The starting design was a 90-residue minibinder that lay with its first two helices and their connecting loop against a bacterial universal stress protein.

Target: MVPKIKKILYATDLSETAKYAFGYAADMAENYNALITIIYVMENMNPVIENQIRDMVGKEKWDALKSEKKDYLKQKIKARLEDFCTEMESKIDSCRLLVEDIKITRGNPAEEILDISKEISADMIIMGNHGHNILQDAVLGGSARTVVKNSEIPVLVIRLPKK

Starting binder: QSIAEEAIEALKEFLLYFIEYEDTVKNPIFERIVVYLLELIRKVKNGGGDVEEALDKFVSAVKQLGNDELRDRAKRLKRALRRYIRERRR

The predicted pose of the binder on its target:
């Protein structure tokens, strides 16, 4: 039996084209009466360099910087969601209620997406076909390829417009 | 506050701004610029061997990003560090 889709994990890289993929997530969430968790993964810095920065500025200041970046990203995602829902007010009823959570994590994007999908018991993952580091002629970015290969749940990969 | 401490503060402020500036982490020269900043801070802390040369390398690397705001901030940092360099040479 195919499980019903009630929890969608949507992965964003906050690019201008990521809004296009979110439109699919919002439409599907409305049609399935499902809820969206948005994930943004902050990629790890080189650990040697990160340790050098922490040693230089102090652990307390470094932890505060990381917290400030996390809060900033969360507010940025909220603002973009608000703008999207305002634009879609006539097409998507209760758009703002479609997103139940916004998770900012740090690590390898594919690993974090897969781990969070299991943690929230997601029924589907939605993501774009590339991120910031895609090779010019590649069909799928490394993160999307890894998620599709290793996911135990459906993955919808949205081809993003090139800009 | 000593001139050296002011220079270190200015370098740390640029470092913190640079780390927060959009997705620069993905740019191939990001780590190089951070390394140059850390080297500059160490040189100023240790009484500064070749601070001017390290500073020029840093500014050149920031220019490779092609971002006007980062370039302007790097030039302002360079001007702030030149006061340190002049006073150290006395």
């Amino acid at each position: 039996m195919v499980p019903k889709i009630k929890k969608i994990l949507y992965a964003t890289d906050l690019s201008e084209t990521a809004k296009y993929a979110f439109g699919y997530a919002a439409d599907m969430a409305e049609n399935y009466n499902a809820l969206i968790t948005i994930i943004y993964v902050m990629e790890n810095m080189n650990p040697v360099i990160e340790n050098q920065i922490r040693d230089m500025v102090g652990k307390e200041k470094w932890d505060a910087l990381k917290s400030e970046k996390k809060d900033y990203l969360k507010q940025k995602i909220k603002a973009r969601l608000e703008d999207f829902c305002t634009e879609m007010e006539s097409k998507i009823d209760s758009c703002r209620l479609l997103v139940e959570d916004i998770k900012i994590t740090r690590g390898n994007p594919a690993e974090e997406i897969l781990d969070i999908s299991k943690e929230i018991s997601a029924d589907m993952i939605i993501m774009g076909n590339h991120g910031h580091n895609i090779l010019q002629d590649a069909v799928l970015g490394g993160s999307a390829r890894t998620v599709v290969k290793n996911s135990e749940i459906p993955v919808l990969v949205i081809r993003l417009p090139k800009k | 506050q000593s001139i050296a401490e002011e220079a270190i503060e200015a370098l740390k402020e640029f470092l913190l701004y640079f780390i927060e500036y959009e997705d620069t982490v993905k740019n191939p020269i990001f780590e190089r610029i951070v390394v140059y900043l850390l080297e500059l801070i160490r040189k100023v802390k240790n009484g500064g061997g070749d601070v001017e040369e390290a500073l020029d390398k840093f500014v050149s690397a920031v220019k490779q990003l092609g971002n006007d705001e980062l370039r302007d901030r790097a030039k302002r940092l360079k001007r702030a560090l030149r006061r340190y360099i002049r006073e150290r040479r006395r």

The binder's helices covered a largely hydrophobic target patch comprising Ile49, Ile53, Met56, Trp62 and Leu65, while its loop reached target Tyr40 and His132. All structures and outcomes here came from computational prediction, and no binding was measured.

The first candidate made the replacement Ile41Tyr in helix 2, where isoleucine rested on target Met56. The predicted effect was positive, and this became the parent sequence. Tyrosine kept that contact, perhaps offering the flexible methionine a broader surface, and binder Leu15 also reached Met56.

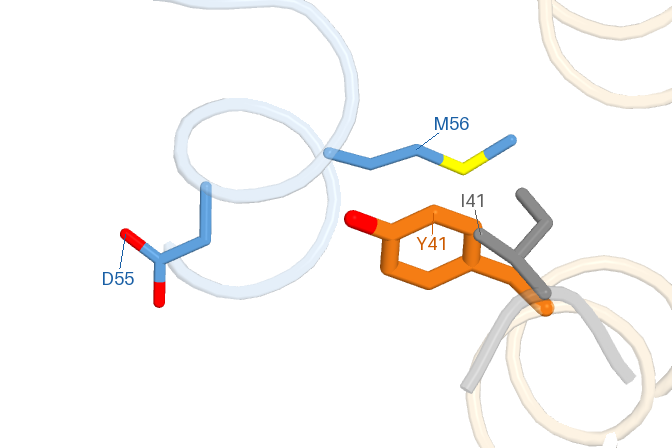
Ile41Tyr beside target Asp55 and Met56, with the old side chain gray, the new one orange and target residues blue. These views use one predicted model apiece and draw its polar contacts as dashes; a bond that most other predictions lack is treated as absent in the text.

Next came Leu15Phe, Ile19Met and Leu38Tyr. Leu15 had touched target Ile53 and Met56, Ile19 target Trp62 and Leu65, and Leu38 target Gln52 and Ile53. The combination was computed to be neutral and was dropped. Phe15 added target Val57 and Tyr38 hydrogen-bonded to Asp55, but Met19 lost Leu65 and Tyr38 lost Ile53, so gains may have offset losses.

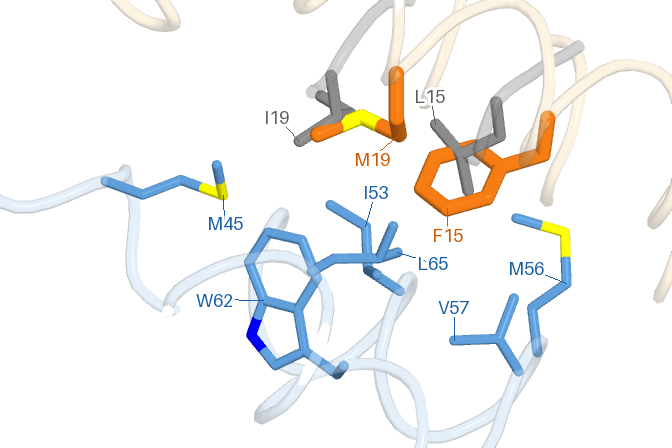
Leu15Phe and Ile19Met with target Met45, Ile53, Met56, Val57, Trp62 and Leu65.

Glu13Asp and Glu20Phe were paired in helix 1. Glu13 had no stable contact, while Glu20 lay against target Leu65 and the similarly charged Glu68. The pair was computed to be favorable and was kept. Asp13 made no lasting contact either, but Phe20 spread across target Leu65, Glu68, Lys69 and Tyr72. Added packing and relief of repulsion probably helped, although neither replacement was tested alone.

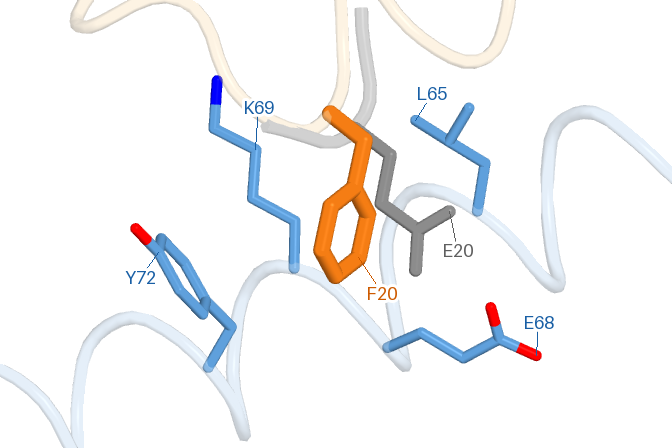
Glu20Phe with target Leu65, Glu68, Lys69 and Tyr72.

Another candidate combined Val25Lys, Tyr41Ile and Arg76Glu. Val25 had a backbone hydrogen bond to target His132, Tyr41 touched Met56, and binder Arg76 had no consistent partner. The predicted effect was negligible, so the parent sequence stood. Lys25 lay against target Glu43, Ile41 still met Met56, and Glu76 found no partner. A benefit from the lysine could have masked the cost of losing tyrosine.

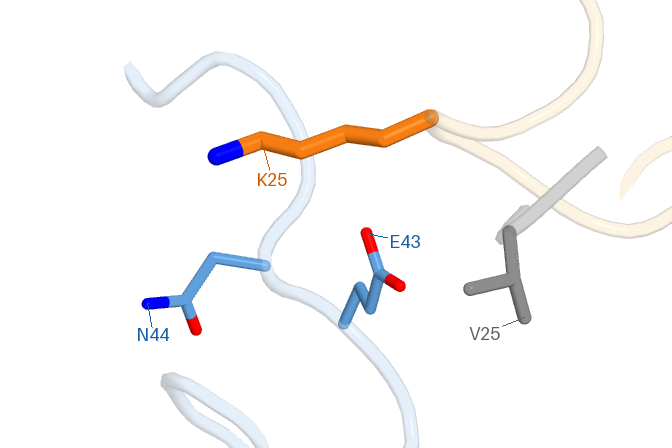
Val25Lys near target Glu43 and Asn44, with the old binder laid onto the new pose.

Glu22Arg altered a loop residue whose backbone hydrogen-bonded to target Lys69. It was computed to be unfavorable and was discarded. The bond disappeared, and arginine put a positive charge near that lysine, suggesting repulsion.

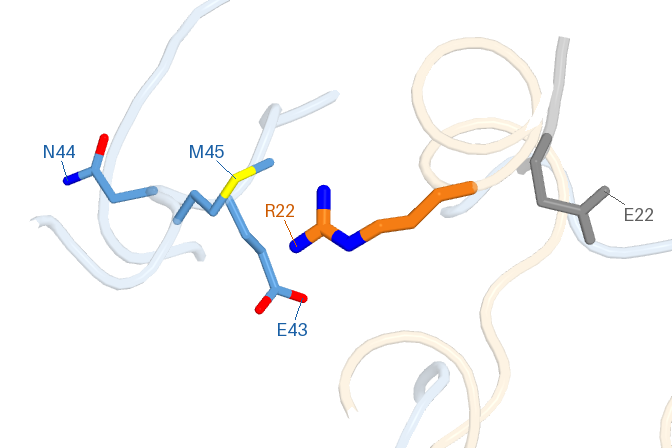
Glu22Arg with target Glu43, Asn44 and Met45.

Phe20Lys, Glu22Gln and Val25Lys were then applied together. Phe20 had covered target Leu65, Glu68, Lys69 and Tyr72, while Glu22 and Val25 made backbone bonds to target Lys69 and His132, respectively. The predicted effect was positive, and all three entered the parent sequence. Lys20 retained Leu65 and formed a salt bridge with Glu68, Gln22 preserved the backbone bond, and Lys25 met Glu43. Placing lysines beside target glutamates plausibly helped, though the credit could not be divided.

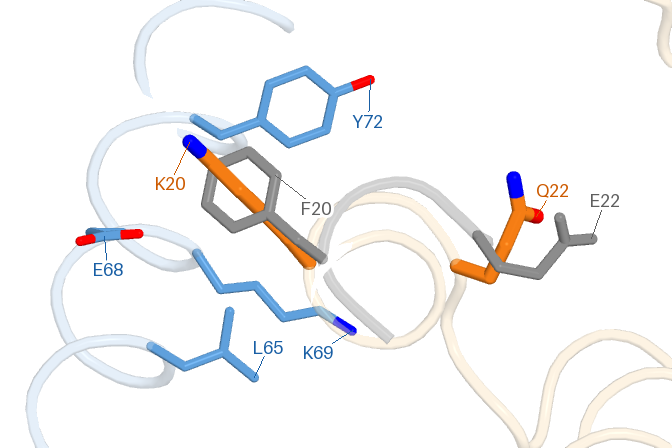
Phe20Lys and Glu22Gln with target Leu65, Glu68, Lys69 and Tyr72.

Pro28Tyr and Tyr41Leu replaced a loop proline with no regular target contact and the ring resting on target Met56. This candidate was computed to be strongly unfavorable and was set aside. Tyr28 found no partner, Leu41 only grazed Met56, and binder Lys12 lost its packing there. Either poorer coverage of the methionine or a loop loosened without proline could have been responsible.

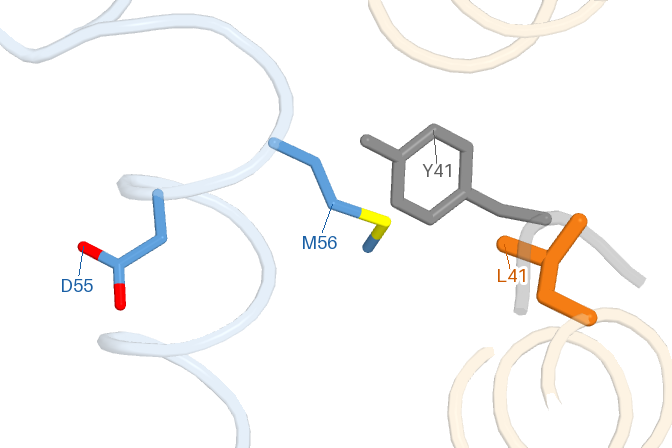
Tyr41Leu with target Asp55 and Met56.

In Lys12Ile with Tyr41Ile, both original residues touched target Met56, and Lys12 also hydrogen-bonded to its backbone. The predicted effect was sharply negative, and the pair was dropped. No reliable binding arrangement emerged. Since Ile41 had been tolerated earlier, suspicion fell on Ile12, whose side chain cannot donate a hydrogen bond, or on the combination.

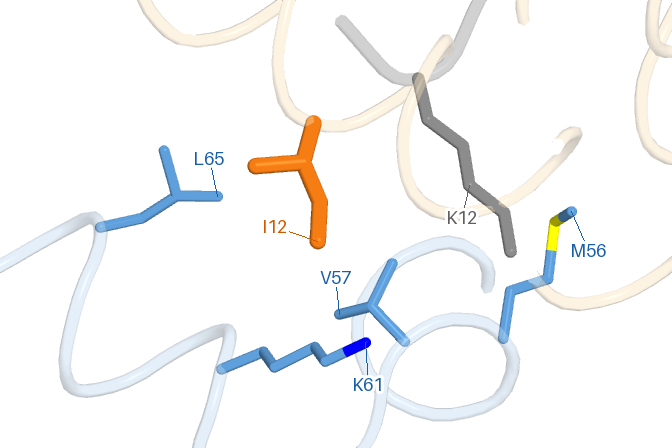
Lys12Ile with target Met56, Val57, Lys61 and Leu65.

Asp23Glu and Glu31Tyr followed. Asp23 had hydrogen-bonded to target Tyr40, and Glu31 in helix 2 had leaned on target Ile49. With the computed effect neutral, neither was retained. Glu23 kept its bond, while Tyr31 added target Met45 and Asn46, bonding to the latter's backbone. Binder Lys26 lost target His132, possibly cancelling the gain.

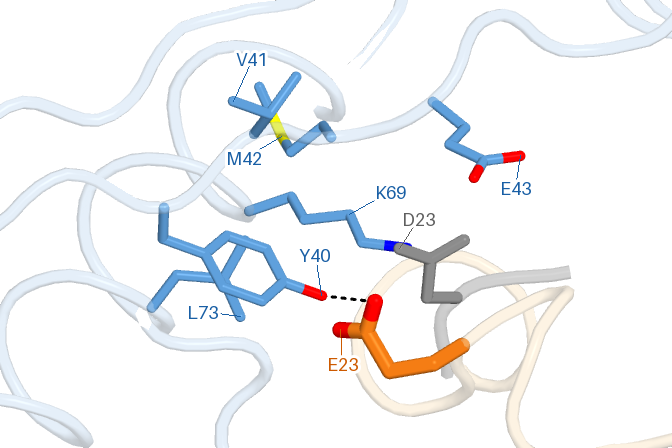
Asp23Glu with target Tyr40, Val41, Met42, Glu43, Lys69 and Leu73.

Lys20Asp changed only the residue that packed against target Leu65 and paired with Glu68. The replacement was computed to be highly unfavorable and was not kept. The binder could no longer be placed with confidence. Aspartate presumably turned attraction to Glu68 into repulsion while offering little hydrocarbon to cover Leu65.

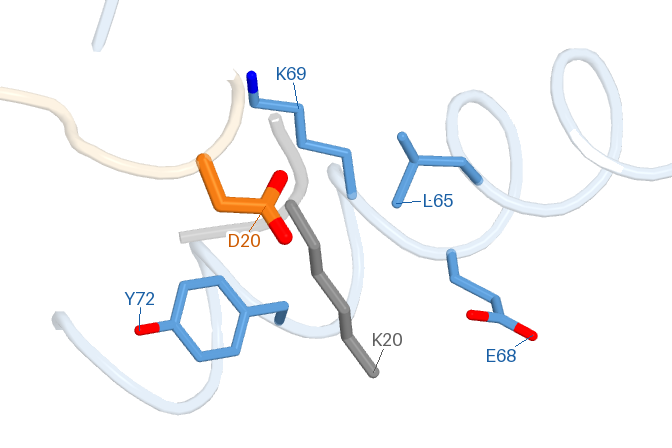
Lys20Asp with target Leu65, Glu68, Lys69 and Tyr72.

Asp23Val and Leu38Asn involved the hydrogen bond to target Tyr40 and the packing against target Gln52 and Ile53. Their predicted effect was negative, leaving the parent sequence unchanged. The binder shifted, with Val23 touching target Leu14, Tyr40, Leu73 and Lys76, and Asn38 only Gln52. The new packing apparently did not repay the lost hydrogen bond and hydrophobic contacts.

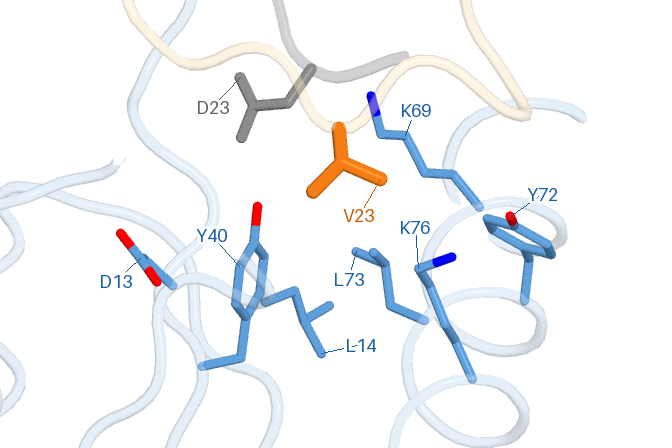
Asp23Val with target Asp13, Leu14, Tyr40, Lys69, Tyr72, Leu73 and Lys76.

Leu16Met replaced a helix 1 residue lying on target Val57 and Leu65. It was computed to make little difference and was not adopted. Methionine kept both contacts and reached target Lys61, suggesting that either hydrophobic chain suited this spot.

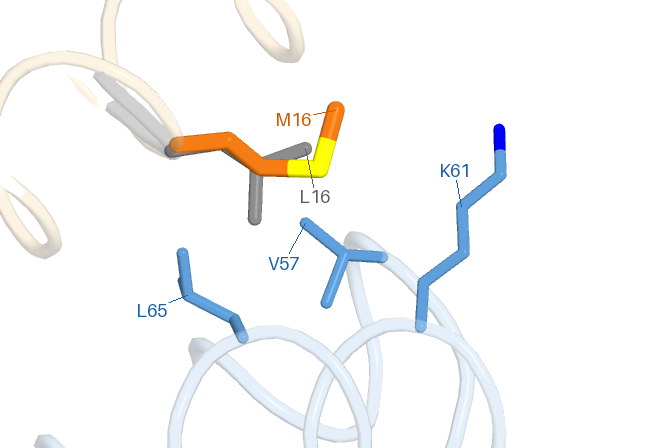
Leu16Met with target Val57, Lys61 and Leu65.

Lys25Ala, Val34Arg and Tyr41Phe changed residues touching target Glu43, Ile53 and Met56, respectively. Together they were computed to be very unfavorable and were discarded. The prediction gave no trustworthy placement. Crowding a charged arginine against Ile53 was a plausible cause, but the other replacements could have contributed.

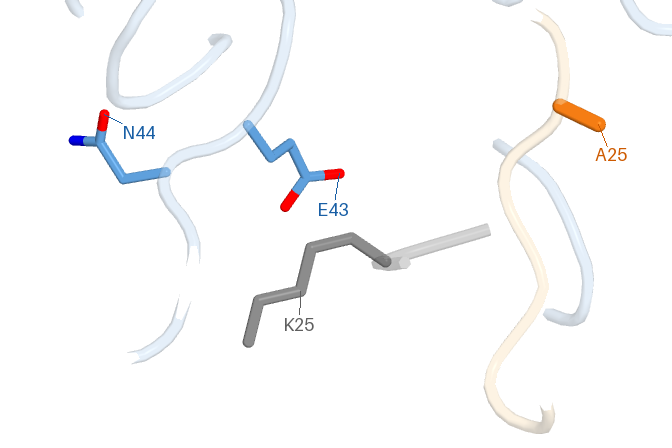
Lys25Ala near target Glu43 and Asn44, with the variant laid onto the earlier design's pose.

Lys20Trp and Tyr41Val acted at the salt bridge to target Glu68 and the contact with target Met56. The predicted effect was strongly negative, and both were dropped. The position of the binder became uncertain. Tryptophan could not form the salt bridge, but phenylalanine had been accommodated there, so its greater bulk or valine's short reach may also have mattered.

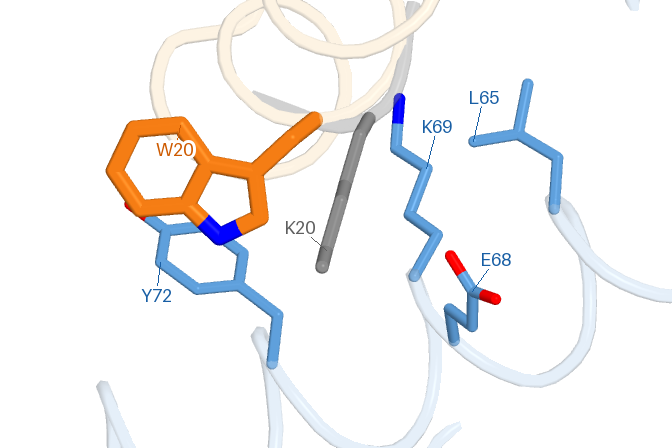
Lys20Trp near target Leu65, Glu68, Lys69 and Tyr72, with the variant laid onto the earlier design's pose.

Lys12Arg was combined with Glu31Met, at residues contacting target Met56 and Ile49, respectively. The computed outcome was essentially unchanged, and the parent sequence remained. Arg12 preserved the bond to Met56's backbone and added target Val57, while Met31 merely brushed Met45 and Ile49. Arginine seemed able to fill lysine's role.

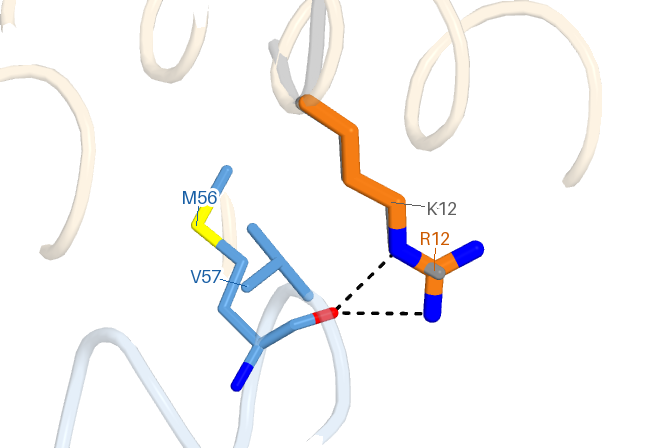
Lys12Arg with target Met56 and Val57.

Ile19Val shortened a helix 1 residue that touched target Met45, Trp62 and Leu65 and bonded through its backbone to Lys69. Its predicted effect was neutral, so isoleucine stayed. Valine lost only Met45, which suggested that contact was dispensable.

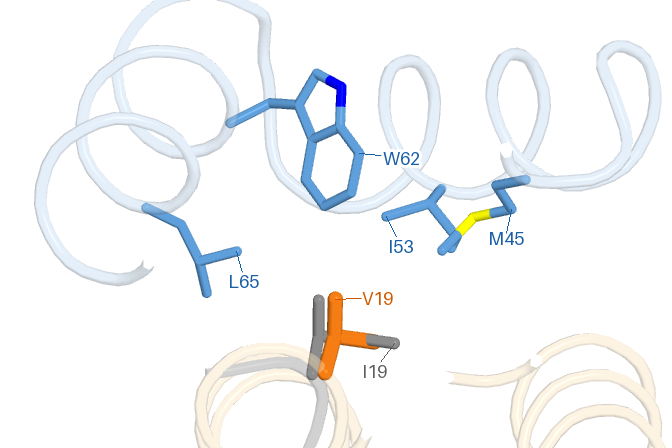
Ile19Val with target Met45, Ile53, Trp62 and Leu65.

The best design carried Glu13Asp, Glu20Lys, Glu22Gln, Val25Lys and Ile41Tyr. It was computed to be far more favorable than the start, with a confidently predicted interface.

Final binder: QSIAEEAIEALKDFLLYFIKYQDTKKNPIFERIVVYLLELYRKVKNGGGDVEEALDKFVSAVKQLGNDELRDRAKRLKRALRRYIRERRR

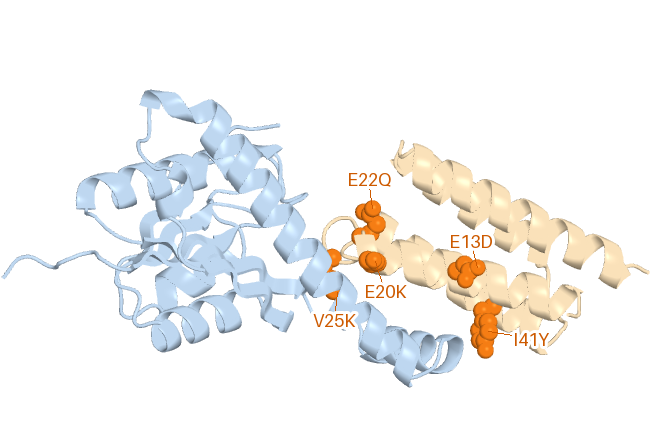
The final complex, with the target pale blue, the binder pale orange and side chains that differ from the start as orange spheres.

Overall, the predictions favored hydrophobic side chains at binder positions 15, 16, 19, 34 and 38 over target Ile53, Met56, Val57, Trp62 and Leu65, with tyrosine at 41 against Met56. Around that core, they favored lysine at 20 beside target Glu68 and, less certainly, lysine at 25 beside Glu43, lysine or arginine at 12 for Met56's backbone, and an acidic residue at 23 for Tyr40. Position 31 appeared tolerant. The clearest choices to avoid were aspartate at 20 and arginine at 22, both placing like charges together. Evidence from combined replacements also argued against charged or polar residues facing Ile53 and against giving up the hydrogen bonds at 12 and 23.